# Editing a minibinder against a bacterial amidohydrolase-related domain-containing protein

Target sequence: MRAIAERWPIKGFTHYLKQEDDGWLTSDEGAAFFQVAADLGLIASIAGGPQHEPALRQVAERFPSVPILRHHLAGVRAYEPPPHEGLRQVLASVKVPNIYIKFSGFHYCSSVPWGFPYSDTHWVLQALYETYGPYRMCWGSDYPVVRKAMTYQHALEAFRTHCTFVPEQDKTWILGRTLGGLLEKARPIA

Starting binder: QRARFAFFTPDGSLIVVLEDGDVVLFSPDKKVTVLSEEVDGNILKVTVQVDGQTFEFEQPLPDLR

Modelled complex:
């Protein structure tokens, strides 16, 4: 990984966690993995459900220079029943400043994954937005996987047009400026 | 306790995100009592009590036309 990053202009990566928290994130192997990300100034996009949030907070605290972007709303589901433990864990990660929410994959959050614009998710989306703020959020399309469920334009408009609880100025941050700032910081200016 | 944000879920649970990032959840049967509301400029300051716990939060008011 280190040699590849030094030859290619790699700014970040996506890592997919197993469904169960098997302890890898806090293991010696996991620490070595995130140490490389810190050494190379990489952005870490982490896919996995909310059950991983306690361990991810520890990783984020240990490696504060590594932005950790939680893929697809950190796996929160709008249909999760009380006591909403998954949502509670993801909201609690706001206290760790290098954790970001990827505002993407709304159809995975929805109980009706074919039901554009996924209005059943909007209370979750609003809760995440109100808790994290636009400077802690990045939109993404999930392209090309999203094509199994909707067009790229549908994925974009599900946020841009239908998340009316987000002011237009904050939408410009979430759509690009937040990630742009992270990309500028991902490698030190020489 | 100072709160960043509080909201109701569709099933009526109340979720309170505290200023330090801790999260408290109340089941739908817990009554929310507003102890005070104060407008200071464009800021609404609210104090509520839920199940013996008191939360204080502020939020901007929308512009009035």
């Amino acid at each position: 990984m280190r040699a590849i990053a030094e030859r290619w202009p790699i700014k970040g990566f996506t890592h997919y966690l197993k469904q169960e928290d098997d302890g890898w994130l806090t293991s010696d192997e996991g620490a070595a993995f995130f140490q490389v990300a810190a050494d190379l100034g990489l952005i870490a996009s982490i896919a996995g459900g909310p059950q991983h949030e306690p361990a991810l907070r520890q990783v984020a605290e240990r490696f504060p220079s590594v932005p950790i972007l939680r893929h697809h709303l950190a796996g929160v589901r709008a249909y999760e029943p009380p006591p909403h433990e998954g949502l509670r864990q993801v909201l609690a990660s706001v206290k760790v400043p290098n954790i970001y929410i990827k505002f993407s994959g709304f159809h995975y959050c929805s109980s009706v994954p074919w039901g554009f614009p996924y209005s059943d998710t909007h209370w979750v989306l609003q809760a995440l937005y109100e808790t994290y703020g636009p400077y802690r959020m990045c939109w993404g399309s999930d392209y090309p996987v999203v094509r199994k469920a909707m067009t790229y334009q549908h994925a974009l408009e599900a946020f841009r047009t239908h998340c009316t609880f987000v002011p237009e100025q904050d939408k410009t941050w979430i759509l690009g400026r937040t990630l742009g700032g992270l990309l500028e910081k991902a490698r030190p200016i020489a | 306790q100072r709160a960043r944000f509080a909201f109701f879920t569709p099933d009526g649970s109340l979720i309170v995100v505290l200023e330090d990032g801790d999260v408290v959840l109340f089941s739908p049967d817990k009554k929310v009592t507003v102890l005070s509301e104060e407008v200071d400029g464009n800021i609404l300051k609210v104090t509520v009590q839920v199940d013996g716990q008191t939360f204080e939060f502020e939020q901007p008011l929308p512009d009035l036309r």

Every structure and outcome here was computed from predicted interfaces rather than measured.

## The binder's sheet and loops

Carrying Q59->R in strand 6, the binder was predicted to bind better than the starting design, and this variant became the incumbent. The start could not be placed reliably on the target, and R59 made no consistent contact, so the contacts left the gain unexplained.

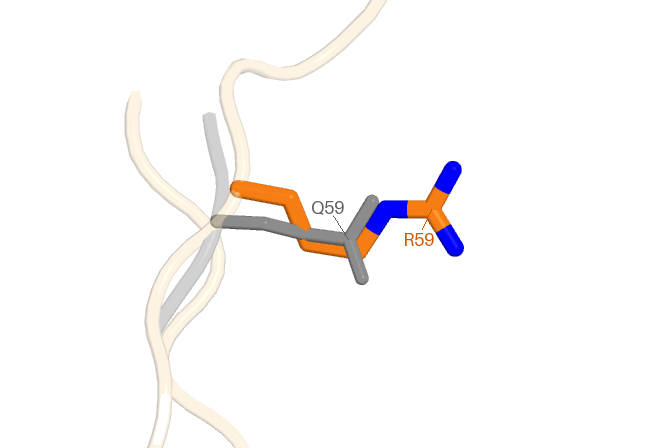
Q59->R, with the old side chain gray and the new one orange; target residues, blue in close-ups, are too distant to appear here. Only one of the repeated predictions is pictured each time, with dashes for its possible hydrogen bonds; the description keeps to bonds found in a majority of the models.

The loop edit P10->M seemed to hurt predicted binding badly and was dropped. Binder P10 had rested against target W123, whereas the variant had no dependable placement. Proline probably supplied both a compact surface for the indole ring and a constraint on the loop's shape.

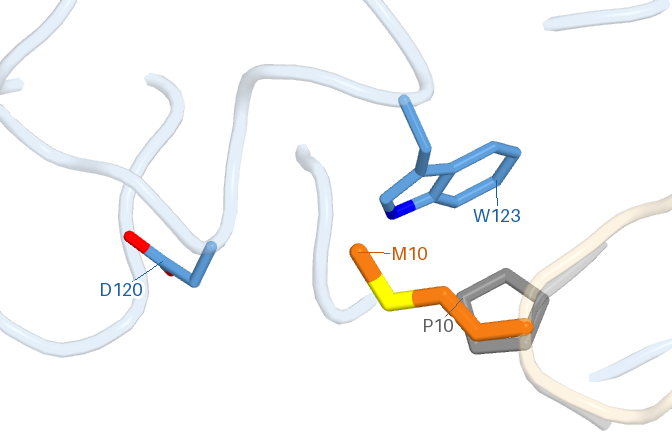
P10->M overlaid on the earlier pose, with target D120 and W123.

The predicted consequence of D11->V, next along the loop, was weaker binding, so aspartate stayed. It had touched target P82 and hydrogen-bonded to target H84. Valine's side chain cannot make that bond, which may be why the binding mode became uncertain.

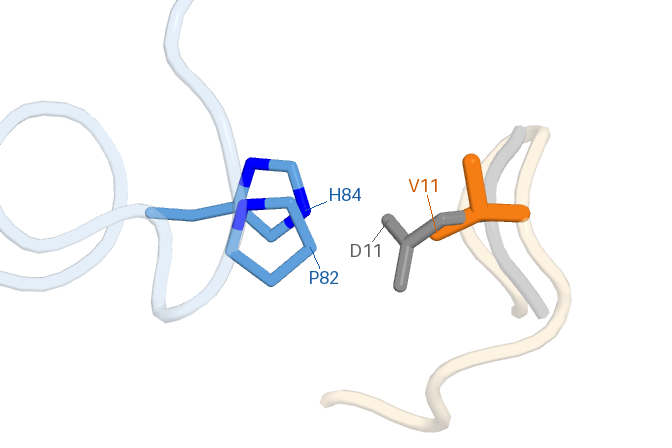
D11->V beside target P82 and H84.

For F5->H, V17->Y and G21->A together, in strands 1, 2 and 3, the model expected binding to fall sharply, and none was kept. Binder F5 had met target E130, V17 had sat against target L91 and T131, and G21 had grazed the target helix around A92. No convincing complex remained. Tyrosine may have crowded the helices, but any of the edits could have been responsible.

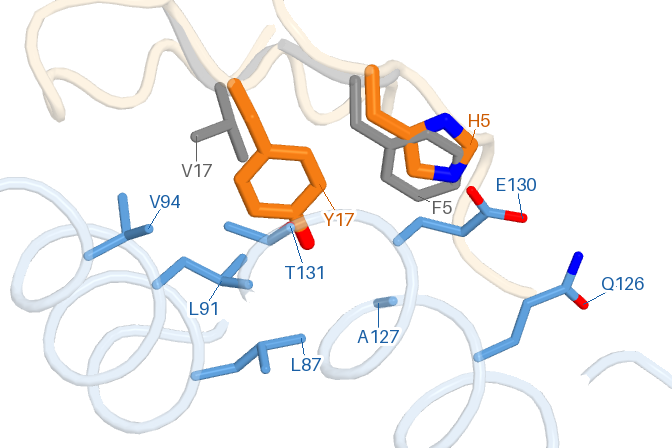
V17->Y and F5->H overlaid on the earlier pose, with target residues including L91, E130 and T131.

Variant S27->P showed a gain in predicted affinity and was carried forward. Neither residue made a lasting target contact. Proline may have stiffened this binder loop, though the contacts offered no explanation.

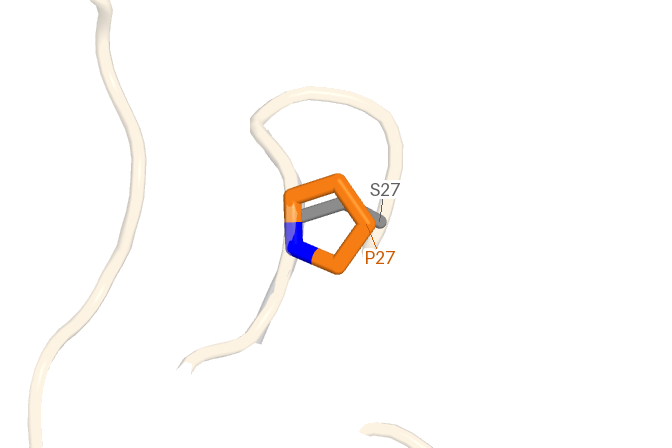
S27->P, with no target residue near enough to draw.

## Strand 1, its loop and the target helices

With R4->K and F5->Y in strand 1 and L25->I in strand 3, the binder was modelled as binding better, and all three joined the incumbent. K4 retained target V94 and added T131, while Y5 retained target E130 and added A127. I25 stayed against target H84 and R88 but left P83. Broader packing by strand 1 plausibly helped, although no edit was tested alone.

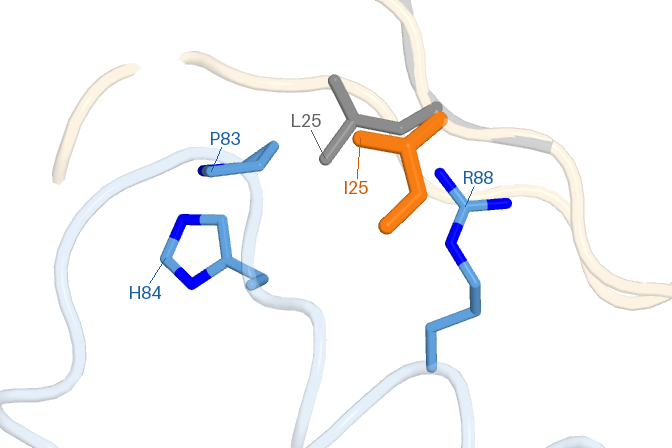
L25->I with target P83, H84 and R88.

F7->M, in strand 1, appeared to help computed binding and was kept. Phenylalanine had spanned target L87, L91, W123 and A127; methionine gave up the leucines and added Q126. Binder K4 traded packing on target T131 for a hydrogen bond to its backbone, and binder Y5 gained bonds to target T131 and the A127 backbone. The flexible side chain may have let the strand settle along this helix, even as binder T9 and V17 lost their packing on target H84 and L91, respectively.

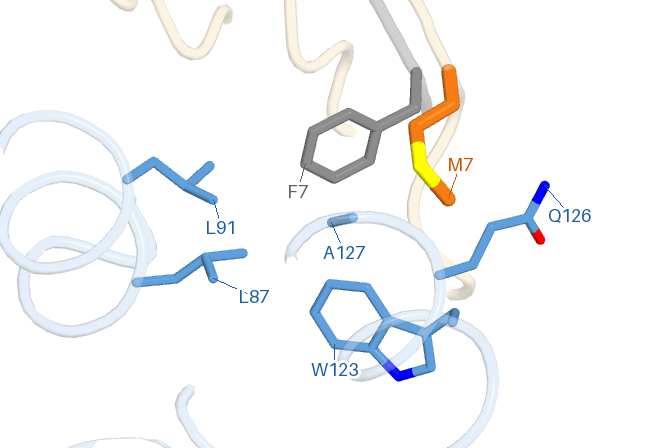
F7->M among target L87, L91, W123, Q126 and A127.

T9->S, further along strand 1, resulted in weaker predicted binding and was set aside. Both residues lay against target W123, so the contacts did not account for the loss. Threonine's extra methyl may have improved the fit or supported the strand conformation.

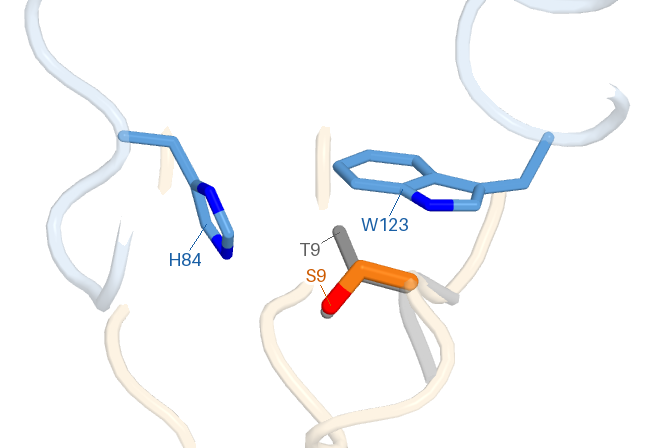
T9->S near target H84 and W123.

For K4->R, binding was expected to hold, and the incumbent kept lysine. Either long, cationic side chain donated a hydrogen bond to the backbone of target T131, which probably made them interchangeable here. Binder Y5 lost its packing on target A127 at no apparent cost.

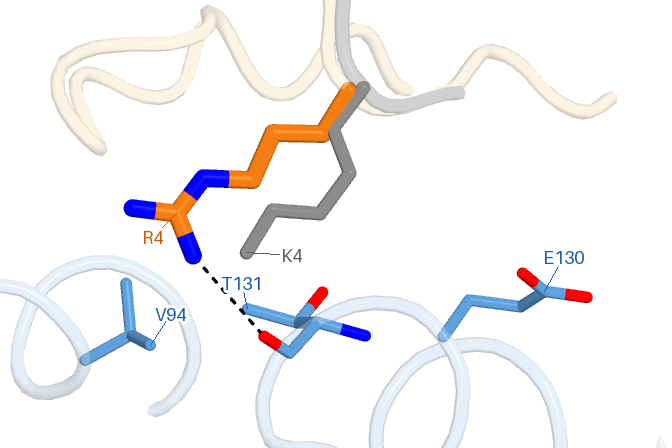
K4->R with target V94, E130 and T131.

Variant D11->E showed essentially no change in predicted affinity and was not adopted. Glutamate preserved the contact with target P82 and the hydrogen bond to H84, while binder K4 and T9 regained packing on target T131 and H84, respectively. Set beside the valine result, this suggested that the carboxylate mattered more than side-chain length.

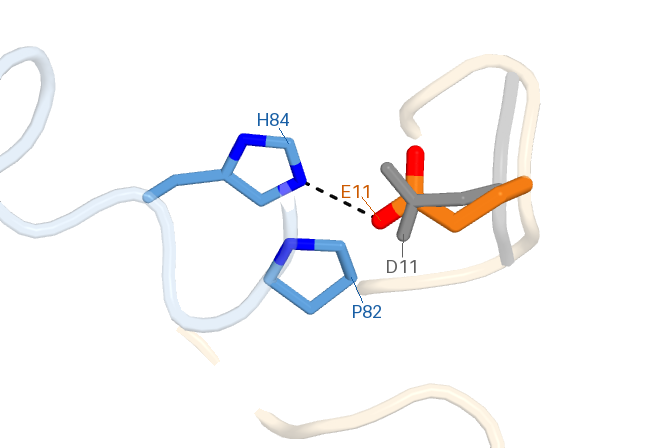
D11->E beside target P82 and H84.

Carrying Y5->H, P10->E and D11->M, the binder was predicted to bind far worse than the incumbent, which stood. Y5 had engaged target A127, E130 and T131, P10 target W123, and D11 target P82 and H84. The variant could not be docked with confidence. Earlier single edits had shown the cost of removing that proline or carboxylate, so histidine need not have been the cause.

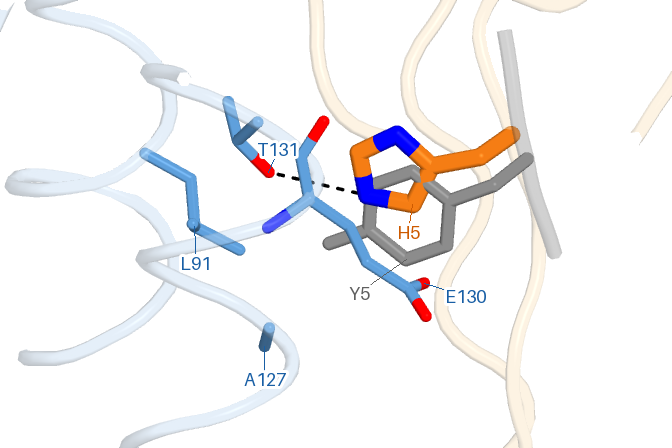
Y5->H with target L91, A127, E130 and T131.

The combination Y5->F, T9->D and R59->K seemed to damage predicted binding severely and was discarded. F5 still lay against target A127 and E130 but lacked tyrosine's hydrogen bonds, and K59 lost arginine's glancing contact with target Q126 and E130. D9 kept target W123 and bonded to H84, while binder D11 lost its own bond to that histidine and binder P28 left target P82. The two aspartates may have competed for one partner, though their effect was not isolated.

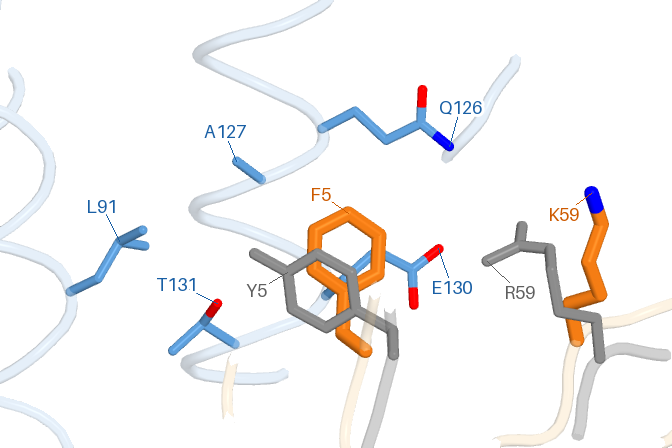
Y5->F and R59->K with target L91, Q126, A127, E130 and T131.

## The wider face of the sheet

The computed consequence of V17->I, in strand 2, was weakened binding, so valine remained. It had only brushed target T131, whereas isoleucine pressed against E130 and T131. Binder K4 and Y5 found new hydrogen bonds to the target's E130 backbone and Q126, respectively, but Y5 lost those to target A127 and T131. The added bulk apparently disturbed the neighboring strand's fit.

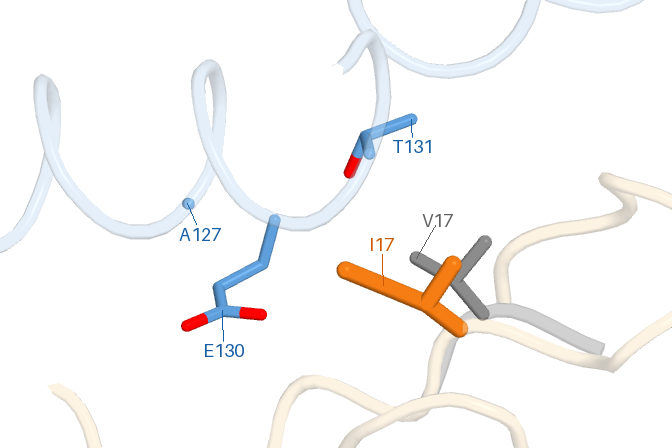
V17->I facing target A127, E130 and T131.

For Y5->L, T9->S, V34->I and F57->Y, the model expected binding to rise, and the set was carried forward. L5 kept the packing on target A127 and E130 without hydrogen bonds, S9 stayed on target W123, and I34 in strand 4 remained out of steady contact. In strand 6, Y57 bonded to target E130, which phenylalanine had not engaged.

Elsewhere, binder I15 gained packing on target L87 and binder V17 on target L91, while K4 exchanged its bond to target T131 for packing and I25 left target H84. Since T9->S alone had been unfavorable, the other edits probably outweighed or altered its effect.

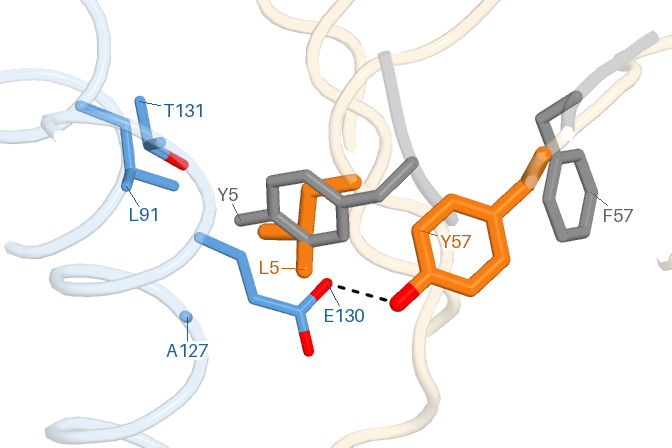
Y5->L and F57->Y with target L91, A127, E130 and T131.

Variant I15->R, in strand 2, showed a large loss in predicted affinity and was rejected. Isoleucine had nestled against target L87; with arginine, no reliable arrangement emerged. Burying a long, charged side chain at this hydrophobic spot was likely too costly.

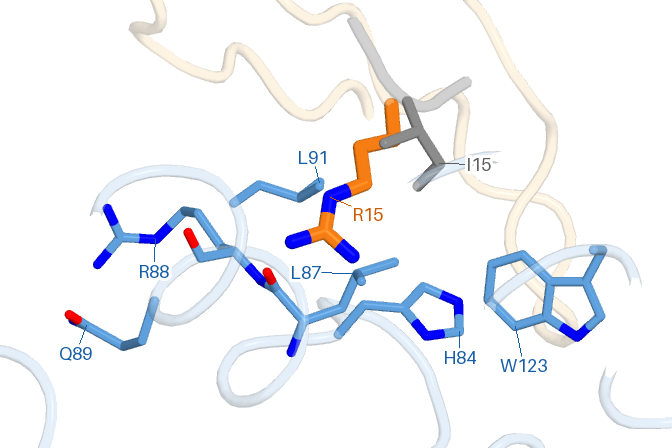
I15->R overlaid on the earlier pose, with target residues including L87, R88, L91 and W123.

With D20->A, D22->W and Y57->V, the binder was modelled as binding much worse, and the incumbent stayed. Loop position 20 skimmed target K95 before and after. In strand 3, however, W22 forfeited aspartate's salt bridge to that lysine, and V57 lost the bond to target E130. These polar losses were the likeliest cause, despite contacts gained by binder K4, I15 and I25.

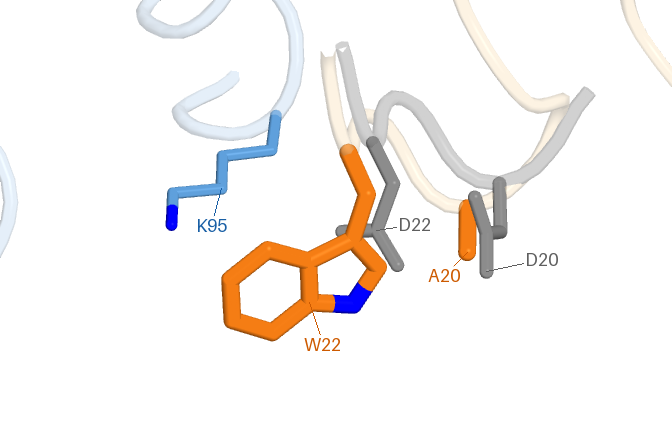
D22->W and D20->A near target K95.

S9->N with P10->K looked very harmful to predicted binding, and neither was retained. Both original residues had leaned on target W123, and the variant's position on the target became uncertain. This matched the other proline replacements, although asparagine could have contributed.

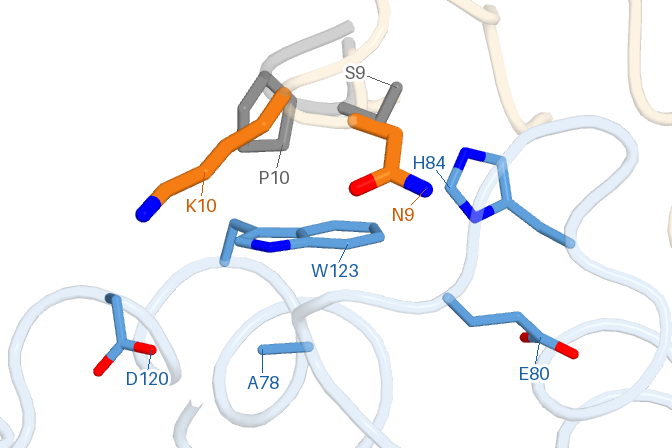
S9->N and P10->K overlaid on the earlier pose, with target residues including H84, D120 and W123.

A6->G and V46->I, in strands 1 and 5, resulted in stronger predicted binding and were kept. Neither position contacted the target consistently before or after. Binder I15 shifted from target L87 to W123, I25 regained target H84, and R59 formed a salt bridge with target E130 as Y57 lost its bond there. The effect was presumably indirect, perhaps through repacking within the binder.

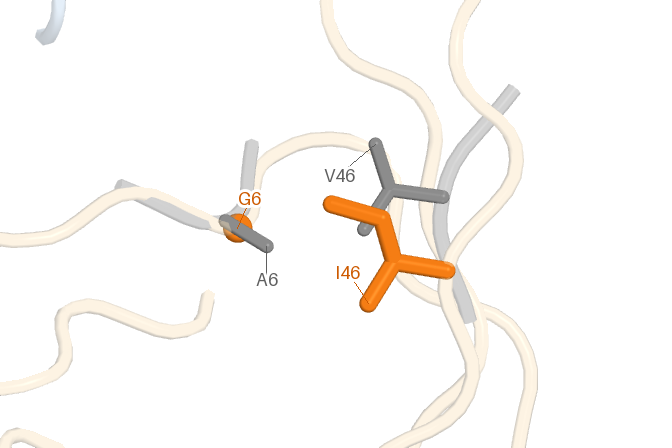
A6->G and V46->I, with no target residue near enough to draw.

## The whole interface

That last variant was the best overall, with a confidently modelled interface and far better predicted binding than the start.

Final binder: QRAKLGMFSPDGSLIVVLEDGDVVIFPPDKKVTILSEEVDGNILKITVQVDGQTFEYERPLPDLR

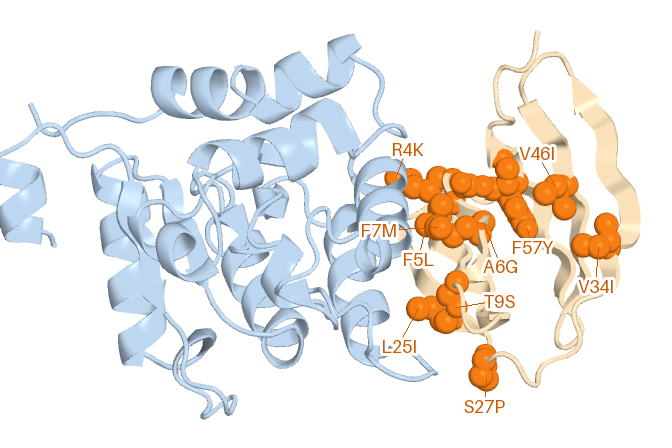
The final complex, with the target pale blue, the binder pale orange and side chains that differ from the start as orange spheres.

The predictions favored moderately sized nonpolar side chains against the target's two helices. Binder L5 and M7 covered target A127, and M7, S9, P10 and I15 gathered around target W123. Binder V17 bridged target L91 and T131, while V23 and I25 lined the target stretch from H84 to A92. Charged partners completed the site: a carboxylate at binder position 11 for target H84, D22 for target K95, R59 for target E130, and lysine or arginine at position 4 beside target T131.

The predictions disfavored replacing binder P10, removing the acid at 11, putting arginine at 15 or enlarging V17. With less certainty, because those edits came in groups, they also argued against an acid at 9 and against giving up D22 and Y57 together.